The target is UPF0102 protein Francci3_3586 from Frankia casuarinae.

Target sequence: MRAKDALGRFGEDVAARHLAAVGAEILDRNWRCREGELDLVVQDGESLVFCEVKTRSGTRYGSAAEAVVGRKAARIRRLAARWLAEHPHASSLVRFDVLLVSRPSTGPVRVEHIRGAF

Starting minibinder sequence: HKYKIRIDVKREGGYLKVYIYLEGEPEPALIIEIPLTEELKKLSDDEIRKMFLDFAYAFLELMEKAEQ

Backbone model:
């Protein structure tokens, strides 16, 4: 198993457990179709939330460095639309979140949850 | 539980910040930062500690597993 795959899996595990801790229900994880993949789909109260998980091993700080922008954001929105088409009675409110997980070689793991990031 | 932990809670800059320490360690093992929502503002420090207790234990198990 490659180290980057293990790091990504760690970050997704941490993110999923964080979302459960704050009261969200995990509906799907690593949902795939021909056009790509959604990391986490959760029910958070009245909202259906599509969560992108970004994991890094560095010590860089701040959510601005890890923003989901442009073509990536558009692609995730299209994938969300496909997920919604396949689950027709999902919530009418939709939100897109980013979870930043930093696992440096020294110091604490950091989890930053950015609600409505894009 | 296998781990003895301490959870500190702070509210600053519009964020809820949760620090998870292993007992006896001066540095936290985990720092969580989330925006203060109206729902989170209603919770006491004790309620927030309870909210993250099981996650703290699960996180420490993940860290131990990753070291193997």

All structures and outcomes here are computed predictions, plausible but untested by experiment.

The first trial pairs Pro28→Trp with Ile32→Met. The binder's Pro28 sits in a loop against target Pro108, while Ile32, on its third strand, only grazes target His18 and Val111. When these substitutions are introduced, predicted binding is weakened. The model cannot place this variant reliably, so contacts offer no explanation. The starting design remains the parent sequence, the best so far and the one on which the next trial builds.

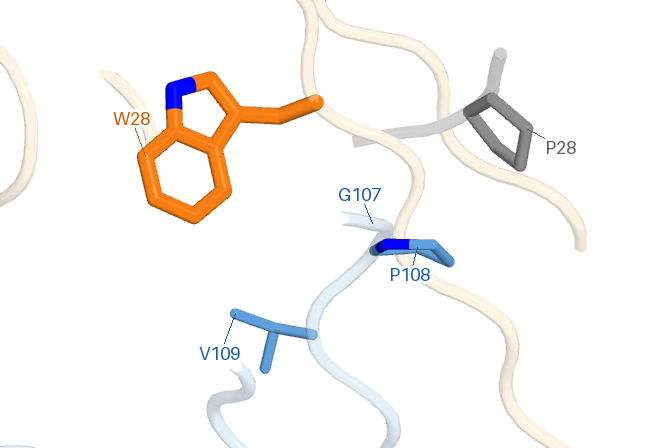
Pro28→Trp is overlaid on the parent's pose, with the old side chain gray, the new one orange and target Gly107, Pro108 and Val109 blue. The close-ups each come from a single predicted structure, whose polar contacts are dashed; the text counts only contacts that most of the models share.

Next come Leu30→Ile, on the third strand, and Phe59→Tyr, on the second helix. Both original residues touch target Val109, and Phe59 also meets target Val14. After these substitutions, the binder is expected to roughly match the parent sequence in affinity. It docks differently, however, with Ile30 on target Val94 and Tyr59 on target Leu84, so the tie says little about the original site. The pair is not kept.

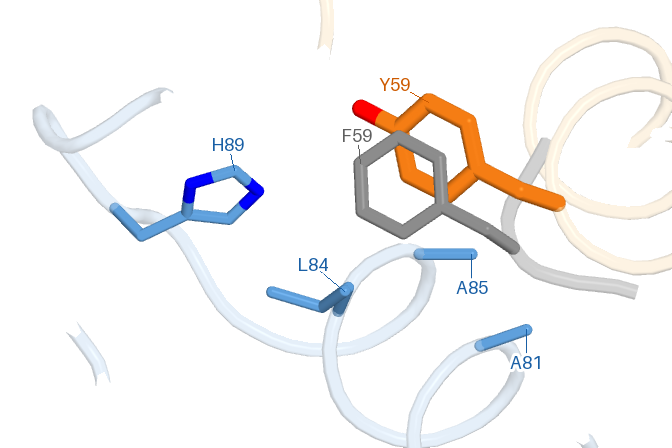
Phe59→Tyr is shown near target Ala81, Leu84, Ala85 and His89, with the parent overlaid on the variant's pose.

Consider Leu30→Ile alone, again replacing the leucine that rests on target Val109. This tends to improve predicted binding. Ile30 reaches both Val109 and Val111 of the target, and binder Ile32 settles onto that same Val111, although binder Met63 loses target Val109. A beta-branched side chain suits a strand and probably fits these valines more snugly. Ile30 joins the parent sequence.

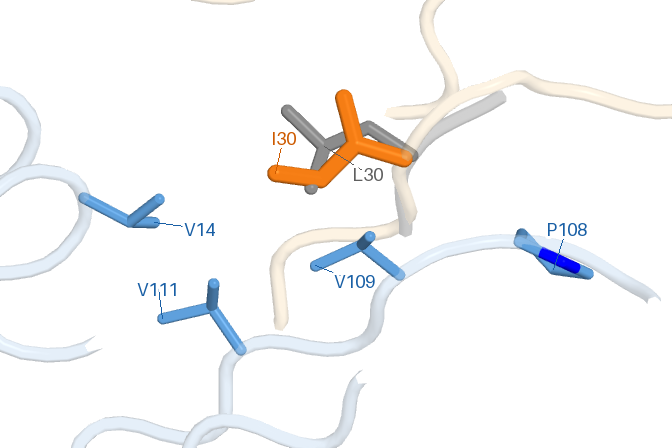
Leu30→Ile is shown with target Val14, Pro108, Val109 and Val111.

The fourth trial combines Ala29→Pro and Phe52→Tyr. Ala29 makes a backbone hydrogen bond to target Val109, and Phe52, on the second helix, lies against target Ala21 and Val22. According to the structural model, the pair sharply decreases binding and is dropped. No dependable pose emerges. Proline may distort the pairing strand, though this trial cannot separate the two changes.

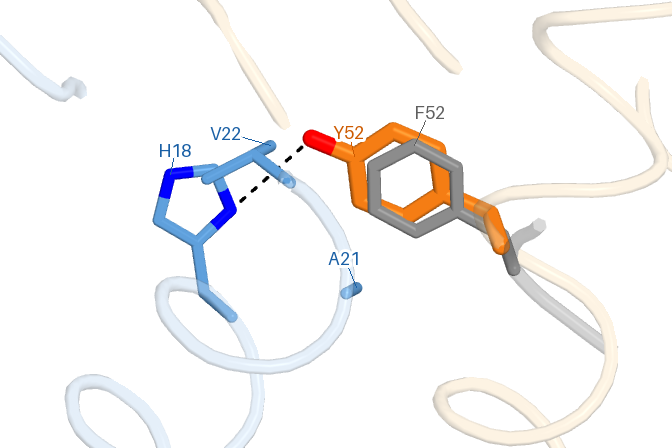
Phe52→Tyr is shown with target His18, Ala21 and Val22.

Phe52→Tyr is then tried with Glu33→His. The backbone of Glu33 pairs with target Val111 and His113, while its side chain lies near target Glu112. Introduced into the parent sequence, these substitutions produce a large predicted gain in binding, and both are kept. His33 preserves the backbone bonds, and Tyr52 retains the packing on target Ala21 and Val22 while hydrogen bonding to target His18. Relief of charge repulsion and the new bond may both contribute.

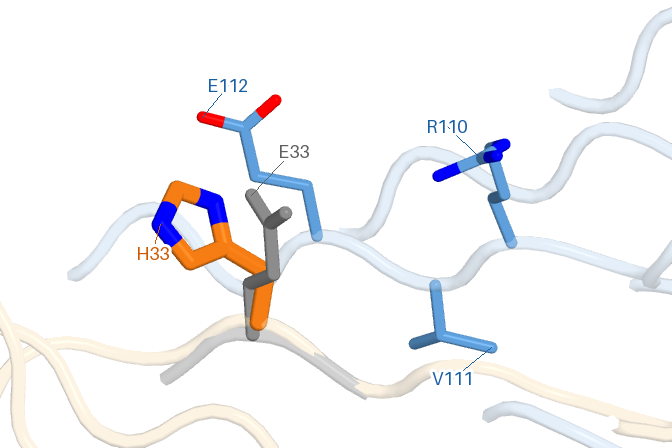
Glu33→His is shown with target Arg110, Val111 and Glu112.

The sixth trial makes His33→Leu, at that same backbone-paired position, and Leu62→Val, where the second helix touches target Asp13. When both enter the parent sequence, modelled binding is weakened, so neither stays. Leu33 keeps the backbone bonds and leans on target Glu112, while Val62 contacts target Phe10. A greasy group beside a carboxylate could be responsible, as could valine's poor helix propensity.

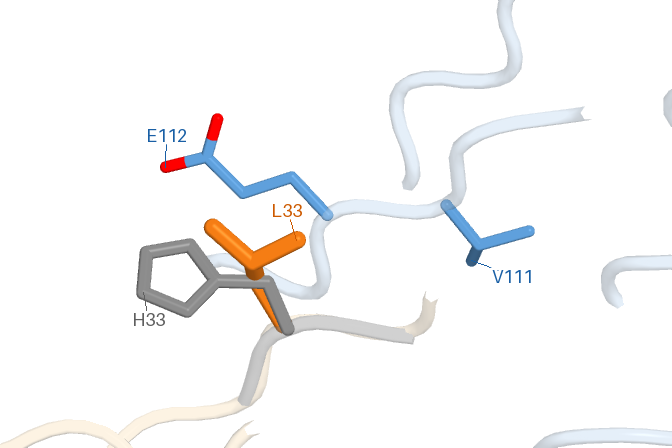
His33→Leu is shown with target Val111 and Glu112.

Pro28→Gln and Ile32→Ala replace residues resting on target Pro108 and Val111, respectively. After these substitutions, the binder shows a large predicted loss in affinity, and the parent sequence stands. Gln28 finds no lasting partner, Ala32 hardly reaches the target, and binder Ile30 loses target Val111. Thinner packing around that valine probably outweighs the contacts gained elsewhere.

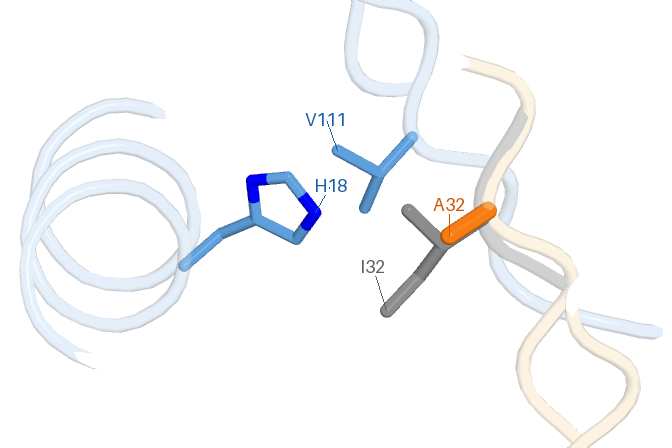
Ile32→Ala is shown with target His18 and Val111.

Take Tyr52→Ile, which replaces the ring that bonds to target His18 and covers target Ala21 and Val22. It tends to worsen predicted binding. Ile52 makes no stable contact, and binder Pro28 and Ile30 lose their packing on the target too, despite some new contacts farther along the strand. The tyrosine's reach seems to help seat the whole binder, and it is retained.

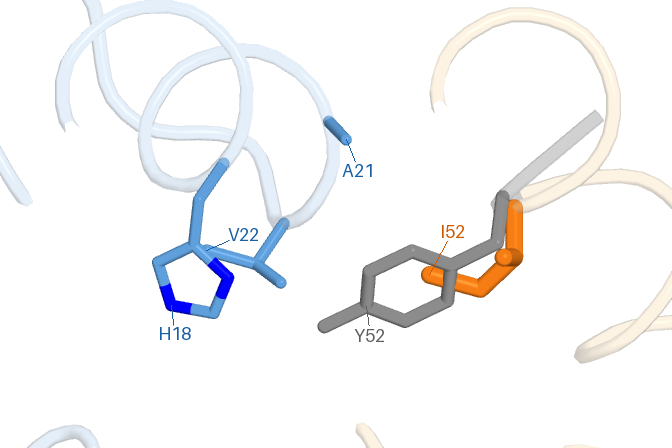
Tyr52→Ile is shown with target His18, Ala21 and Val22.

Ala29→Val changes a residue that meets target Val109 only through its backbone. According to the model, this leaves binding essentially unaffected. Val29 makes the same hydrogen bond and adds nothing, presumably because its side chain points away from the target. Ala29 stays.

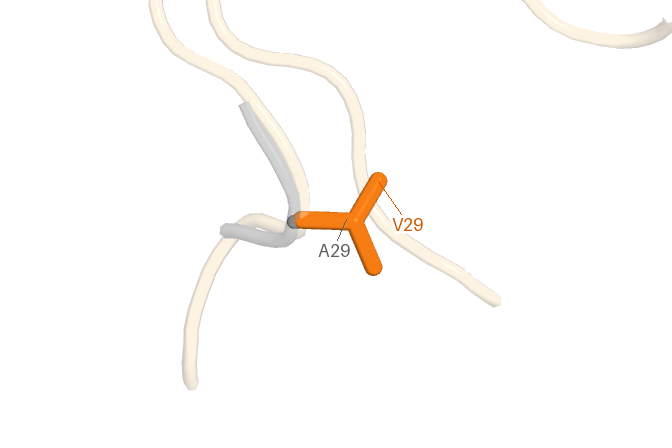
Ala29→Val is shown with no target residue near enough to draw.

The tenth trial joins Pro28→Phe, beside target Pro108, with Phe55→Gly, on the second helix, where the ring spans target Val14, Arg17 and His18. In the parent sequence, these produce a large loss in computed binding and are discarded. The binder shifts, with a backbone hydrogen bond linking Phe28 to target Arg110 and Gly55 merely brushing target Ala21. Glycine likely both empties a packing site and loosens the helix, although Phe28 may share the blame.

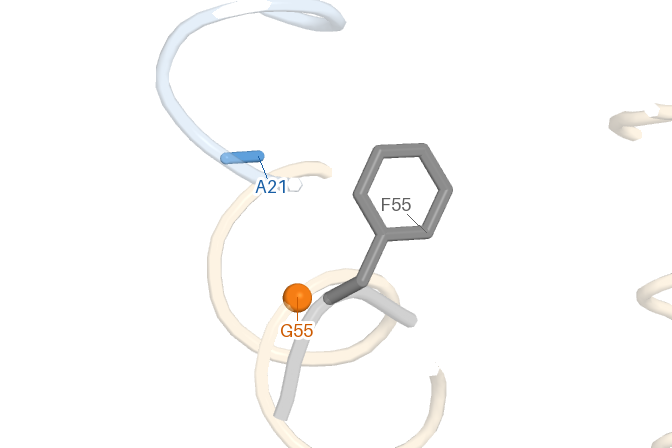
Phe55→Gly is shown near target Ala21, with the parent overlaid on the variant's pose.

Tyr15→Lys and Ala66→Leu come next. Tyr15, on the binder's second strand, has no consistent target contact, and Ala66, late in the second helix, just skims target Arg103. When both are introduced, predicted binding improves, and they are carried forward. Lys15 forms a salt bridge with target Glu112, and Leu66 lies against target Phe10 and Arg103. Either the charge pairing or the added hydrophobic cover could explain the gain.

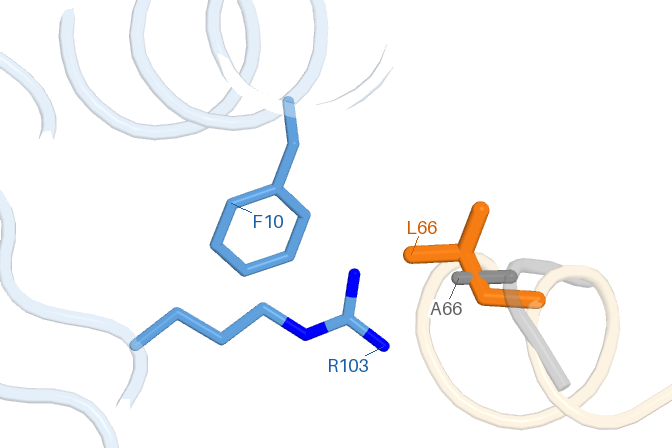
Ala66→Leu is shown with target Phe10 and Arg103.

Ile32→Trp and Tyr52→His alter the strand contact with target Val111 and the helix contact with target His18, Ala21 and Val22. After these substitutions, expected affinity falls far below that of the parent sequence, which is retained. The model settles on no clear pose, so crowding by tryptophan and lost reach at position 52 are only guesses.

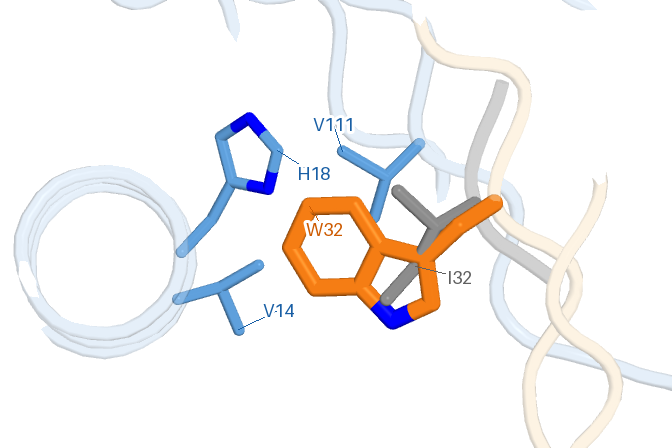
Ile32→Trp is shown with target Val14, His18 and Val111.

Now consider Ile32→Tyr with Phe55→Tyr, replacing side chains that touch target Val111 and target Val14, Arg17 and His18, respectively. The pair greatly worsens predicted binding and is not kept. The binder adopts another pose, with Tyr32 on target His18, Val22 and His113, and Tyr55 on target Val22. The original arrangement may lack room for the extra bulk or partners for the hydroxyls.

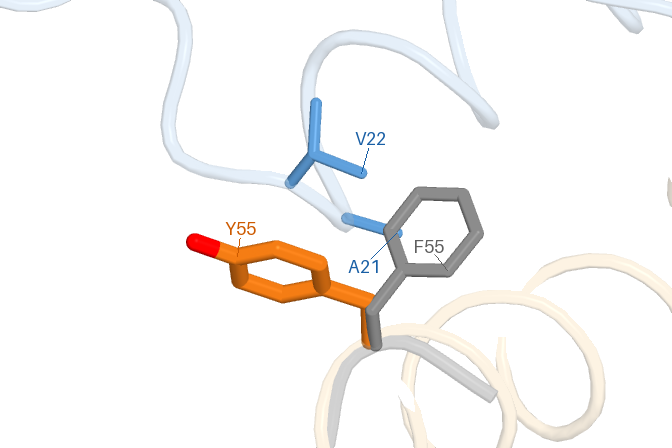
Phe55→Tyr is shown near target Ala21 and Val22, with the parent overlaid on the variant's pose.

His33→Lys and Pro35→Glu change third-strand residues that now lie against target Glu112 and Arg115, respectively. According to the model, binding is about the same, and the parent sequence stands. Lys33 adds a salt bridge to target Glu112, but Glu35 makes only glancing contact and binder Ile34 loses target Val22. The gains and losses may cancel.

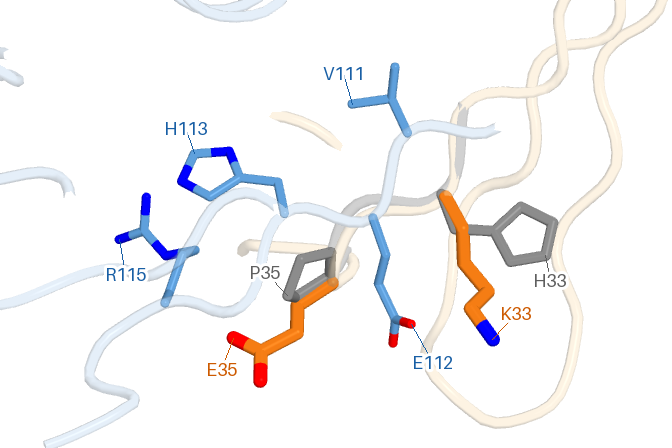
His33→Lys and Pro35→Glu are shown with target Val111, Glu112, His113 and Arg115.

The fifteenth trial combines Ile32→Leu, over target Val111, with Leu66→Ala, over target Phe10 and Arg103. Together they produce no net change in predicted binding and are not adopted. Leu32 touches both His18 and Val111 of the target, while Ala66 gives up its predecessor's packing. Either Leu32 compensates, or Leu66 contributes little in the first place.

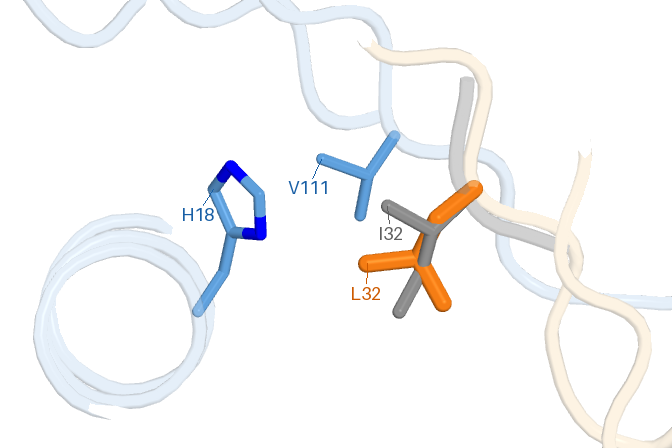
Ile32→Leu is shown with target His18 and Val111.

Ile31→Phe and Leu62→Met follow. Ile31 rests on target Pro108 and Arg110 and pairs through its backbone with target Val109 and Val111, while Leu62 now touches target Phe10. When these substitutions are made, computed binding weakens, and both are dropped. Phe31 keeps the same partners, Met62 adds target Asp13, and binder Ile34 loses target Val22. These small shifts do not clearly explain the result.

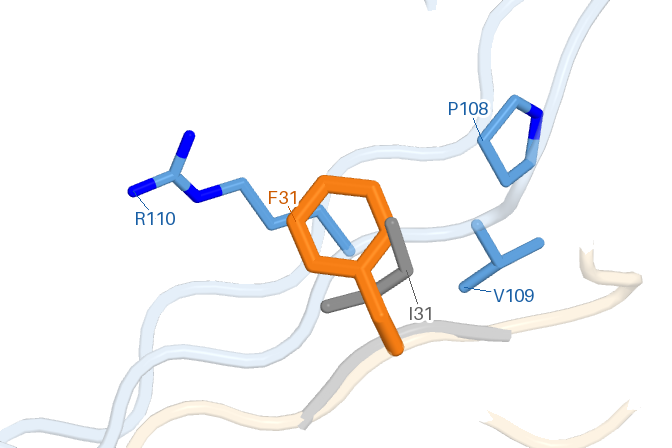
Ile31→Phe is shown with target Pro108, Val109 and Arg110.

Ile30→Leu is paired with Met51→Asn. Ile30 covers target Val109 and Val111, and Met51, on the second helix, meets target Val22. After these substitutions, the binder is predicted to lose affinity, so the parent sequence is kept. Leu30 no longer reaches target Val111, and Asn51 scarcely touches the target, although binder Leu66 picks up target Ala6 and Leu7. This agrees with the earlier preference for Ile30, and the polar asparagine may add to the cost.

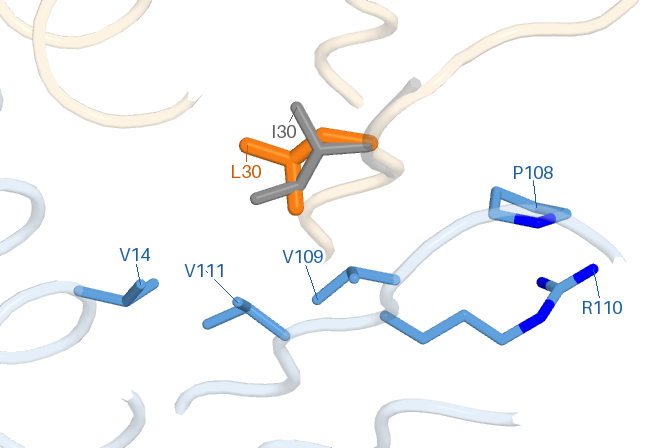
Ile30→Leu is shown with target Val14, Pro108, Val109, Arg110 and Val111.

Consider Ile32→Lys with Tyr52→Asn, which replace the contact on target Val111 and the ring beside target His18, Ala21 and Val22. Predicted binding is far worse, and neither is kept. No trustworthy pose is found, but burying a charge while removing an aromatic contact is a plausible cause.

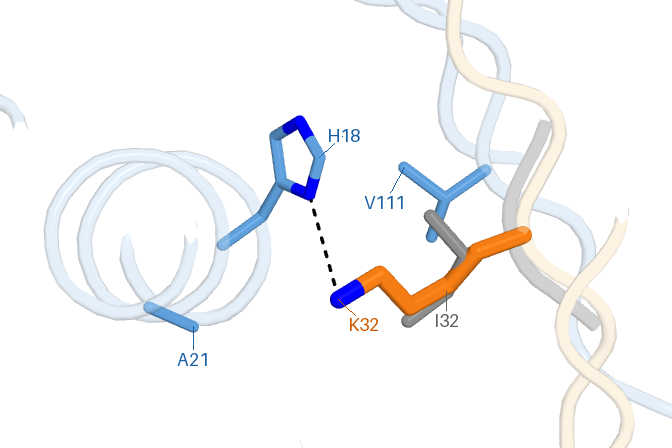
Ile32→Lys is shown with target His18, Ala21 and Val111.

The best design overall comes from the eleventh trial and carries Tyr15→Lys, Leu30→Ile, Glu33→His, Phe52→Tyr and Ala66→Leu. It is predicted to bind far better than the starting design, with a confidently modelled interface.

Best sequence: HKYKIRIDVKREGGKLKVYIYLEGEPEPAIIIHIPLTEELKKLSDDEIRKMYLDFAYAFLELMEKLEQ

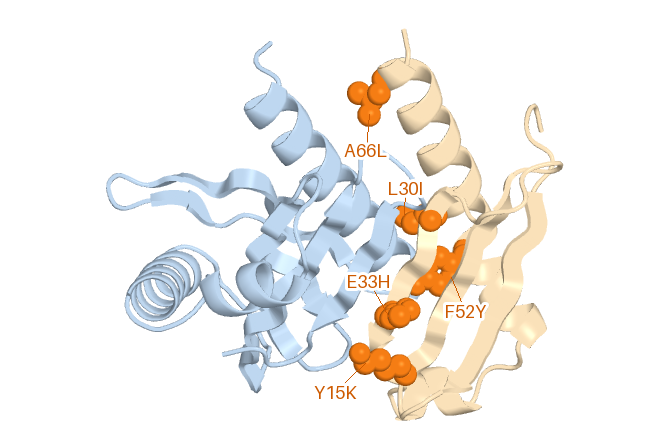
The final complex shows the target in pale blue and the binder in pale orange, with side chains that differ from the start as orange spheres.

The predictions favor a binder that pairs a strand with target Val109, Val111 and His113 through the backbone of positions 29, 31 and 33. Medium-sized aliphatic side chains suit this strand: isoleucine at 30 and 31, and isoleucine or perhaps leucine at 32. Near target Glu112, they favor histidine or lysine at binder position 33 and lysine at 15, though these preferences come from paired substitutions.

Against the target's helix, the predictions favor aromatic and hydrophobic residues on the binder's second helix. Tyr52 bonds to target His18, Phe55 spans target Val14, Arg17 and His18, and Met51 covers target Val22, while binder Phe59, Leu62, Met63 and Leu66 gather around target Phe10. They argue against shortening Tyr52 and, less certainly because each change came with another, against proline at 29, glycine at 55, an acid at 33, replacing Pro28, and tiny, aromatic or charged side chains at 32.